The target is a baseplate assembly protein from Campylobacterales, possibly just one domain of it.

Target sequence: MMKSIYLNSSSNTKFFSASEQESFNRILSTNLGSRVVRPYFGSELYTLIDGNMDDEWRLKFKKFTLEAFYDENHIPWDKRLNPSGVNITKLNATKNEVYTSIDFDKYSVETLMGGF

Starting nanobody, numbered sequentially along the chain: EVQLLESGGGLVQAGDSLRLSCAASGRTSGIVAYGWFRQAPGKEREFVAAISLASGKTYYADSVKGRFTISRDNAKNTVYLQMNSLKPEDTAIYYCAAAGIIVSGSIGYPEGYQYWGQGTQVTVSS

Predicted starting complex, target first:
């Protein structure tokens, strides 16, 4: 089974609390056409709507996604959510969806961002 | 929100096979992973299997190694658990779970999932 991974669980796993999950989703505001709900976070992700998903677009996507977590002075909106990097794990150009990995100090978070 | 409905449970004998189905409905477009968990009477809910929609990778508990297979029908928003060589120790309520957010390392834990089905009973007699 080439894709199978067998797990022996470890007690050191990070979990998001319900409030962390809610904050994460609000900061990213991944619903199509939801620009109004995100003016206060300084995100430029709305500028990527209807763009070609080329190398420049991908660089902007990673930059704007990371910047969404920080204010204009580079201070996290939520101190629990201070990522250091963003990676695209899978790009579905047919559906304009991006499977995204957001890197924190000791863990990463996978989420789906659509509406582009 | 997302609704999950399990089916395919029942009473079988040791050595038999069963296939469980989990139909996802509602706002399914944001799901990044599905998982199967089980709970026997008096025990904590236990990880069985999971699939990542980003990578296509599958994950299994050691206790089901080589006997169970998780798969997905993308077109039908349905996740399956094929259970072969069933043992009395596999007797439990089986739950389907889905996640819109997965923190790394959490795919094998109930706390990693935001949506849950009502469960389907599997009973394996000797």
């Amino acid at each position: 089974m080439m894709k199978s991974i067998y797990l022996n669980s470890s007690s050191n796993t990070k979990f998001f609390s319900a409030s962390e999950q809610e904050s994460f989703n609000r900061i990213l505001s991944t619903n199509l056409g939801s620009r109004v709900v995100r003016p206060y976070f300084g995100s430029e992700l709305y500028t990527l709507i209807d763009g070609n998903m080329d190398d420049e677009w991908r660089l902007k996507f990673k930059k704007f996604t990371l910047e969404a977590f920080y204010d204009e002075n580079h201070i996290p909106w939520d101190k629990r959510l201070n990522p250091s990097g963003v990676n695209i794990t899978k790009l579905n150009a047919t559906k304009n969806e991006v499977y995204t990995s957001i890197d924190f100090d000791k863990y990463s978070v996978e989420t789906l961002m659509g509406g582009f | 929100e997302v609704q999950l409905l399990e089916s395919g449970g029942g009473l079988v004998q040791a050595g038999d096979s069963l296939r469980l189905s989990c139909a996802a409905s509602g706002r399914t477009s944001g799901i990044v992973a599905y998982g199967w968990f089980r709970q026997a009477p008096g025990k904590e809910r236990e990880f069985v299997a999971a699939i990542s929609l980003a990578s296509g990778k599958t994950y299994y508990a050691d206790s089901v190694k080589g006997r169970f297979t998780i798969s997905r029908d993308n077109a039908k928003n349905t996740v399956y658990l094929q259970m072969n060589s069933l043992k009395p120790e596999d007797t439990a309520i089986y739950y389907c779970a889905a996640a819109g957010i997965i923190v790394s390392g959490s795919i094998g834990y109930p706390e990693g999932y935001q949506y849950w089905g009502q469960g389907t009973q599997v009973t394996v007699s000797s």

All structures and effects on binding here are computed predictions, and none has been tested in the lab.

Trial 1 changes the binder's isoleucine 101 to phenylalanine, and the design ranks lower than the parent. Ile101, in CDR3, sits against the target's Phe16, Gln21 and Phe24. The new ring keeps Phe16 and Gln21 but trades Phe24 for the target's Val109 and Thr111. Both side chains are hydrophobic, so shape is the likely problem: a large, rigid ring may not settle into the same spot. Isoleucine stays.

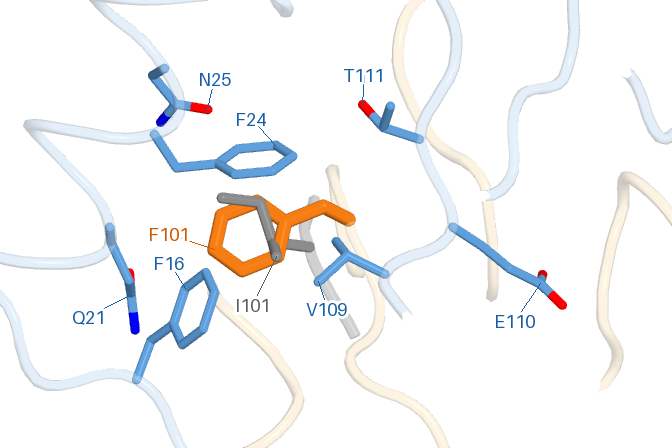
Isoleucine 101 to phenylalanine, with the old side chain in gray, the new one in orange and target residues, including Phe16, Gln21 and Phe24, in blue. In every panel, a dashed line is a polar contact in that particular model; the text counts only contacts that most of the models share.

Trial 2 combines arginine 27 to tyrosine, threonine 58 to tyrosine and tyrosine 109 to asparagine. It ranks far lower. Position 27 in CDR1 has no lasting contact either way. In CDR2, Tyr58 keeps the backbone hydrogen bonds to the target's Lys3 and Ile5 and leans on Lys3, but loses threonine's bond to Ser4. In CDR3, Tyr109 bonds to the backbone of the target's Ser10 and lies against Thr13 and Phe15, whereas the shorter asparagine only grazes Phe15. The binder's Ser52 gains a hydrogen bond to the target's Glu110. Losing the reach of Tyr109 is a plausible cost, though the changes cannot be judged separately.

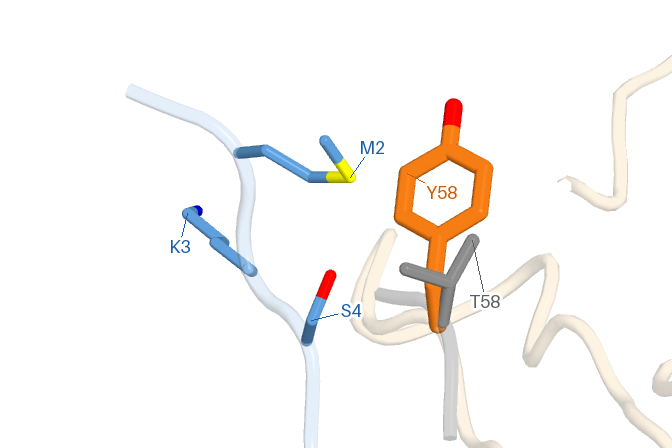
Threonine 58 to tyrosine, beside the target's Met2, Lys3 and Ser4.

Trial 3 takes valine 103 to serine, tyrosine 109 to asparagine and glycine 112 to tyrosine, and ranks far below the parent. The variant has no reliable modeled position, so only the old contacts can guide us. Val103 nestles among the target's Lys14, Phe16 and Tyr107, where a small polar serine would bury less hydrophobic surface. Removing Tyr109 again gives up a ring next to the target's Phe15, while a tyrosine at 112 adds bulk where glycine just brushes that residue. Any of these could contribute.

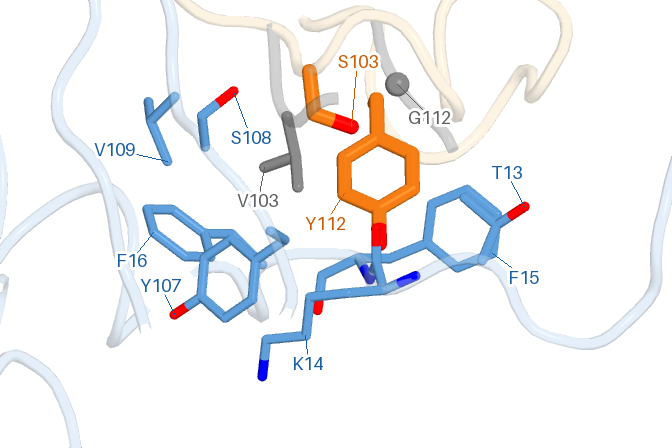
Valine 103 to serine and glycine 112 to tyrosine, overlaid on the parent's pose near the target's Lys14, Phe15, Phe16 and Tyr107.

In trial 4, serine 29 goes to lysine, threonine 58 to aspartate and glycine 108 to tryptophan. The result ranks far lower, and its placement on the target is uncertain. In the parent, CDR1's Ser29 lightly touches the target's Glu97 and Leu112, and CDR3's Gly108 just reaches Leu7. Tryptophan may need more room than the glycine leaves. Aspartate also tends to suit an extended strand less well than threonine, which could disturb the backbone pairing at 58.

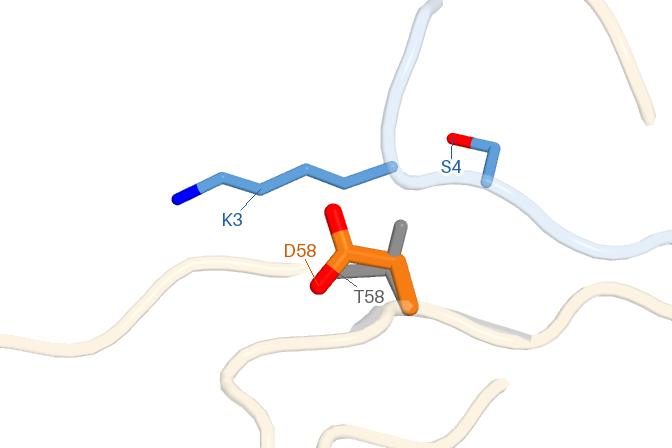
Threonine 58 to aspartate, overlaid on the parent's pose beside the target's Lys3 and Ser4.

Trial 5 changes isoleucine 102 to leucine, which ranks higher. This CDR3 residue makes a backbone hydrogen bond with the backbone of the target's Glu110 both before and after, so the contacts don't explain the gain. Moving the side chain's branch point away from the main chain might let the loop sit more comfortably. The Leu102 design becomes the parent.

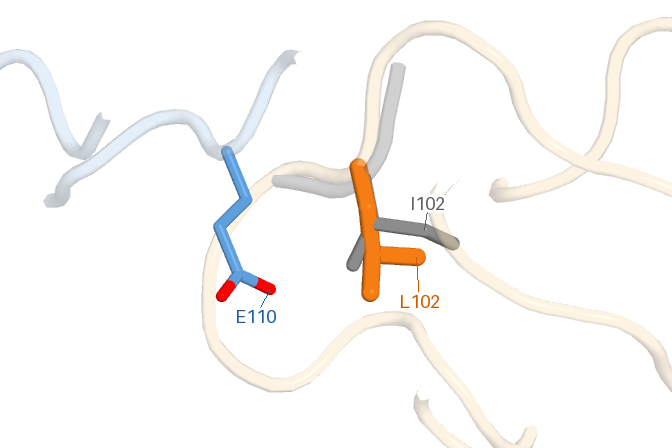
Isoleucine 102 to leucine, next to the target's Glu110.

Trial 6 changes glycine 105 to phenylalanine, serine 106 to isoleucine and isoleucine 107 to leucine, and the design ranks far lower. No dependable complex emerges. In the parent, Ser106 rests against the target's Phe15, while Gly105 and Ile107 only skim the target's Thr13 and Leu7, respectively. Glycine allows backbone angles that other residues resist, so replacing it and enlarging its neighbor may distort this part of CDR3.

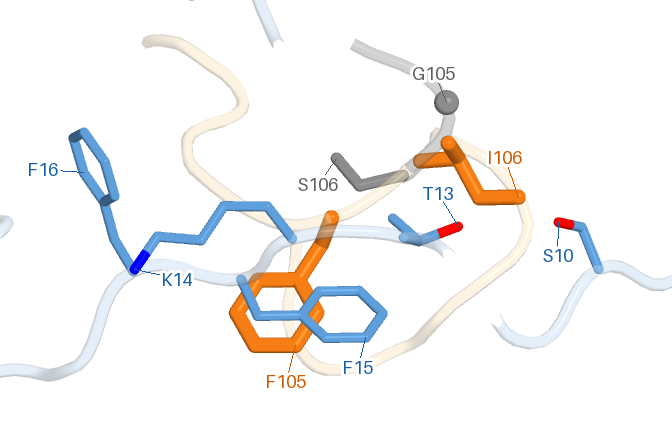
Glycine 105 to phenylalanine and serine 106 to isoleucine, overlaid on the parent's pose near the target's Thr13, Lys14 and Phe15.

Trial 7 brings together glycine 30 to tryptophan, tyrosine 59 to alanine and serine 106 to proline. This ranks far below the parent and cannot be placed with confidence. Gly30 in CDR1 has only glancing contact with the target's Leu32 and Leu112. Tyr59 in CDR2 covers the target's Ile5 and Leu7, hydrophobic side chains that alanine would probably leave exposed. Proline would constrain the CDR3 backbone beside the target's Phe15. With every CDR altered at once, the cause stays open.

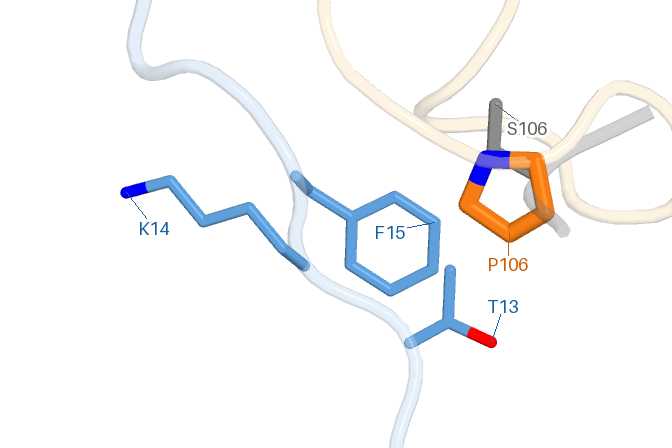
Serine 106 to proline, overlaid on the parent's pose by the target's Thr13, Lys14 and Phe15.

Trial 8 changes tyrosine 109 to arginine alone, and it ranks lower. Arginine is long enough to keep both the hydrogen bond to the target's Ser10 backbone and the contact with Phe15. Elsewhere, the binder's Val32 gains contact with the target's Glu110, but Thr58 loses its backbone bond to Lys3 and Gln114 leaves the target's Gln21. A flexible, charged side chain may hold the binder in place less well than a ring that can also donate a hydrogen bond. Tyrosine stays.

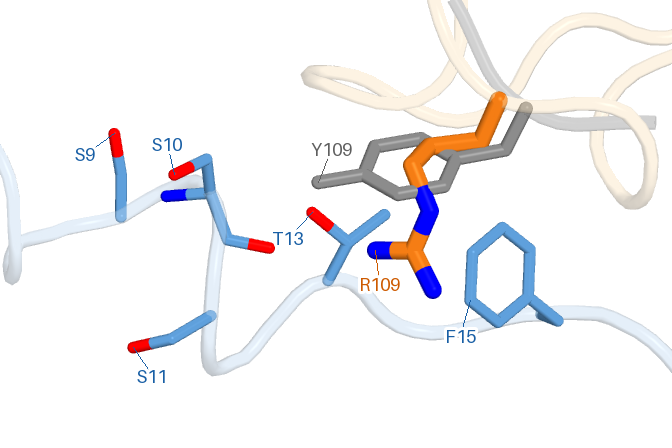
Tyrosine 109 to arginine, with the target's Ser10, Thr13 and Phe15 nearby.

Trial 9, serine 29 to glycine, ranks about level with the parent. In this parent Ser29 touches the target's Leu32, while glycine makes only faint contact with Leu112. The small serine side chain apparently contributes little, and the change is not carried forward.

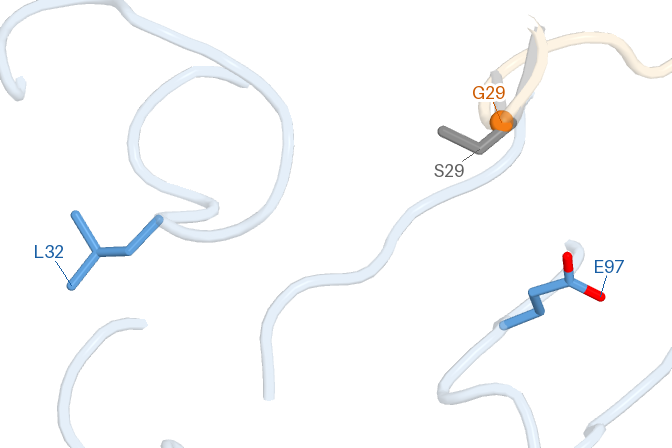
Serine 29 to glycine, near the target's Leu32 and Glu97.

Trial 10 changes serine 29 to tyrosine, serine 106 to threonine and isoleucine 107 to leucine. The combination ranks far lower. Tyr29 gives up the target's Leu32 and only grazes Leu112, Thr106 still meets Phe15, and Leu107 loses isoleucine's slight touch on Leu7. The whole binder also shifts. Its Val32 gains the target's Glu110, but framework Phe47 comes off Leu7, Thr58 loses its backbone bond to Lys3, and Tyr59 comes off Ile5. That loosening along the target's N-terminal strand may explain the drop, though which change triggers it is unclear.

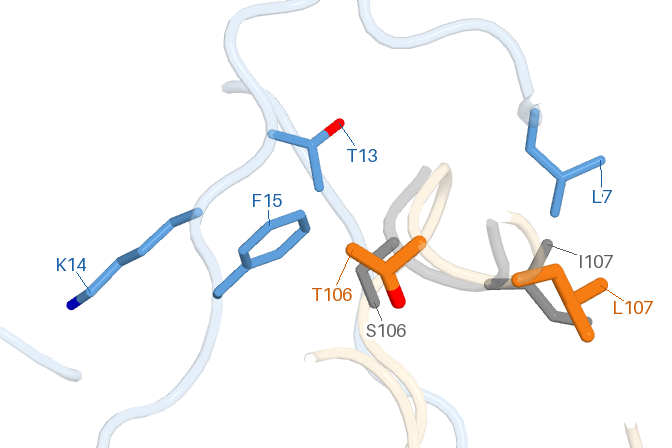
Serine 106 to threonine and isoleucine 107 to leucine, with the target's Leu7, Thr13 and Phe15.

Trial 11 changes alanine 54 to leucine and ranks far lower. Ala54 in CDR2 lies against the target's Tyr99. Leucine keeps that contact and adds Glu110, but the binder's Val32 and Leu53 both lose Tyr99. The larger side chain seems to act as a wedge, holding its neighbors away from the ring, so an added contact can cost more than it brings.

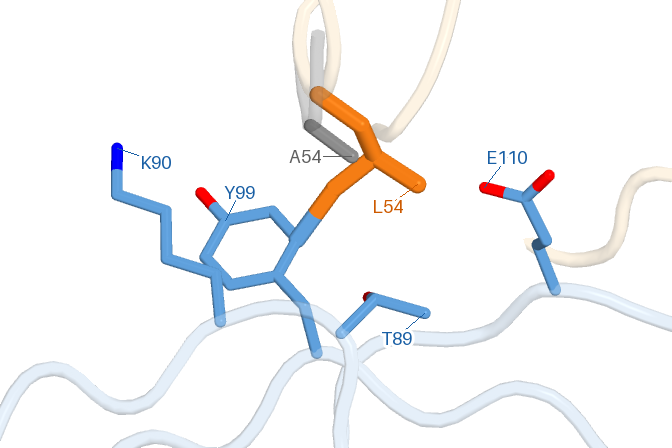
Alanine 54 to leucine, beside the target's Lys90, Tyr99 and Glu110.

Trial 12 takes alanine 54 to tryptophan, glycine 108 to tryptophan and glutamine 114 to histidine. It ranks far below the parent, with no trustworthy binding arrangement. The tryptophans replace tiny residues facing the target's Tyr99 and Leu7, and histidine alters a CDR3 residue resting on Gln21. Crowding at 54 would agree with the leucine result, but the other changes could matter too.

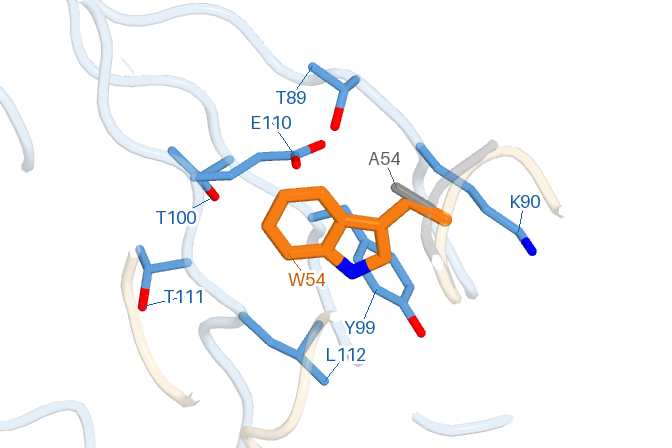
Alanine 54 to tryptophan, overlaid on the parent's pose near the target's Lys90, Tyr99 and Glu110.

Trial 13 changes threonine 58 to isoleucine, and the ranking is essentially unchanged. Isoleucine keeps the contact with the target's Met2 and the backbone bond to Ile5, but loses the hydrogen bonds to Lys3 and Ser4. Those bonds appear dispensable here, perhaps because isoleucine, like threonine, branches near the backbone and suits a strand. The parent keeps Thr58.

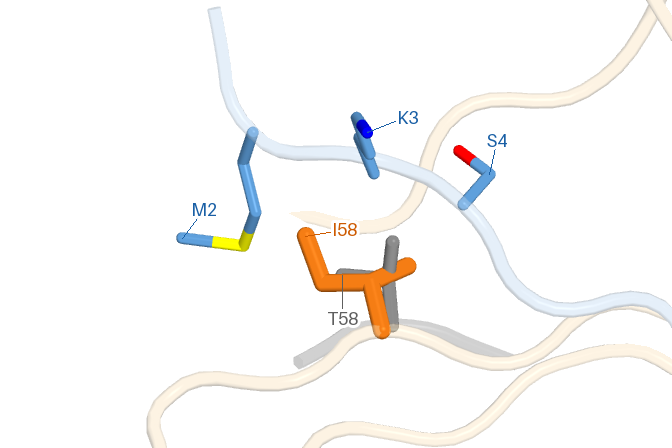
Threonine 58 to isoleucine, alongside the target's Met2, Lys3 and Ser4.

Trial 14 combines serine 29 to phenylalanine, glycine 56 to aspartate and isoleucine 101 to asparagine, and it ranks higher. Where Ser29 touched the target's Leu32, Phe29 spreads across Glu97, Leu112, Met113 and Gly114. In CDR2, Gly56 only brushed the target's Met2, whereas Asp56 forms a salt bridge with Lys90. Asn101 gives up the target's Phe16, stays against Gln21 and Phe24, and hydrogen bonds to Gln21, Asn25 and Thr111. That site has polar groups a compact amide can satisfy and isoleucine cannot. The binder's Val32 and Ala54 also gain contact with the target's Glu110. Each change has plausible merit, but none is isolated, and all three go into the new parent.

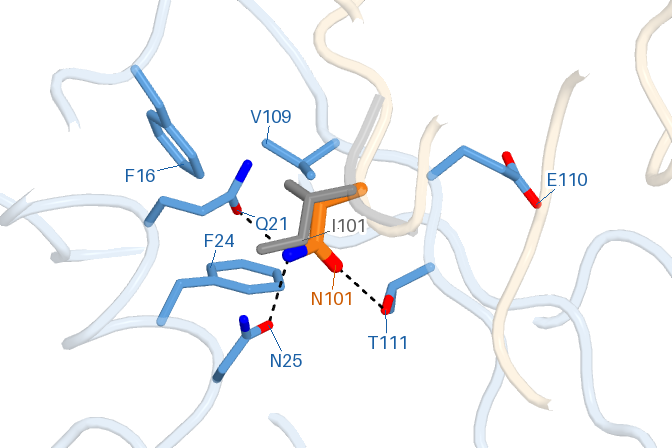
Isoleucine 101 to asparagine, among the target's Gln21, Phe24, Asn25 and Thr111.

Trial 15 changes phenylalanine 29 to glycine, asparagine 101 to phenylalanine and tyrosine 109 to phenylalanine. The design ranks far lower. Gly29 retains only a faint touch on the target's Leu112. Phe101 meets the target's Phe16, Gln21 and Val109 but loses Phe24 and asparagine's hydrogen bonds, echoing trial 1. Phe109 still lies on the target's Phe15, but without the hydroxyl it no longer bonds to Ser10. All of these losses probably count, in unknown shares.

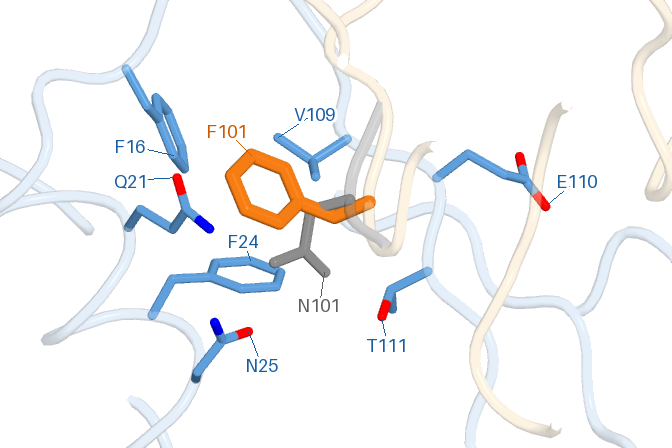
Asparagine 101 to phenylalanine, with the target's Phe16, Gln21, Phe24 and Val109.

The best design overall comes from trial 14 and carries Phe29, Asp56, Asn101 and Leu102. It ranks far higher than the start, and its interface is predicted with confidence.

Final sequence: EVQLLESGGGLVQAGDSLRLSCAASGRTFGIVAYGWFRQAPGKEREFVAAISLASDKTYYADSVKGRFTISRDNAKNTVYLQMNSLKPEDTAIYYCAAAGNLVSGSIGYPEGYQYWGQGTQVTVSS

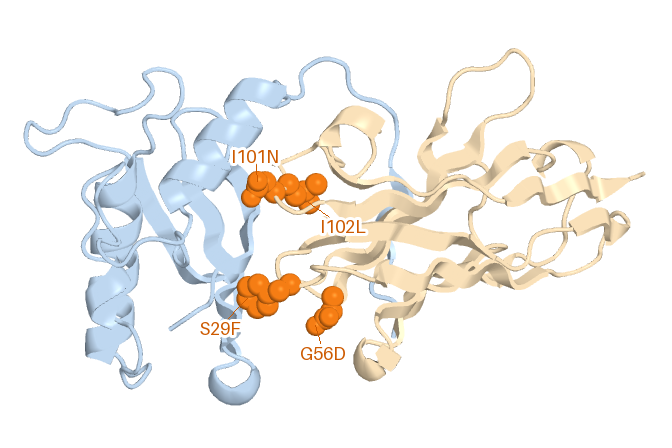
The whole final complex, with the target in pale blue, the binder in pale orange and the side chains that differ from the start as orange spheres.

For this target, the predictions favor a binder that pairs its backbone with two strands. Binder positions 58 and 60 run along the target's Lys3 to Leu7, with threonine or isoleucine at 58 and the rings of Phe47, Tyr59 and Tyr60 covering the nearby side chains. Leu102 and Ser104 pair with the target's Glu110 and Ser108, with hydrophobic Val103 between them. Around these strands, the predictions favor a small residue at 54 beside the target's Tyr99, and tyrosine at 109 to reach both Ser10 and Phe15. As a set, they also favor phenylalanine at 29 by the target's Leu112 and Met113, an acidic residue at 56 facing Lys90, and a compact amide at 101 facing Gln21, Asn25 and Thr111.

They argue against bulk at 54, phenylalanine at 101 and arginine at 109. Changes within binder positions 105 to 108 also deserve caution: every variant touching that stretch ranks far lower, although each carries several changes at once.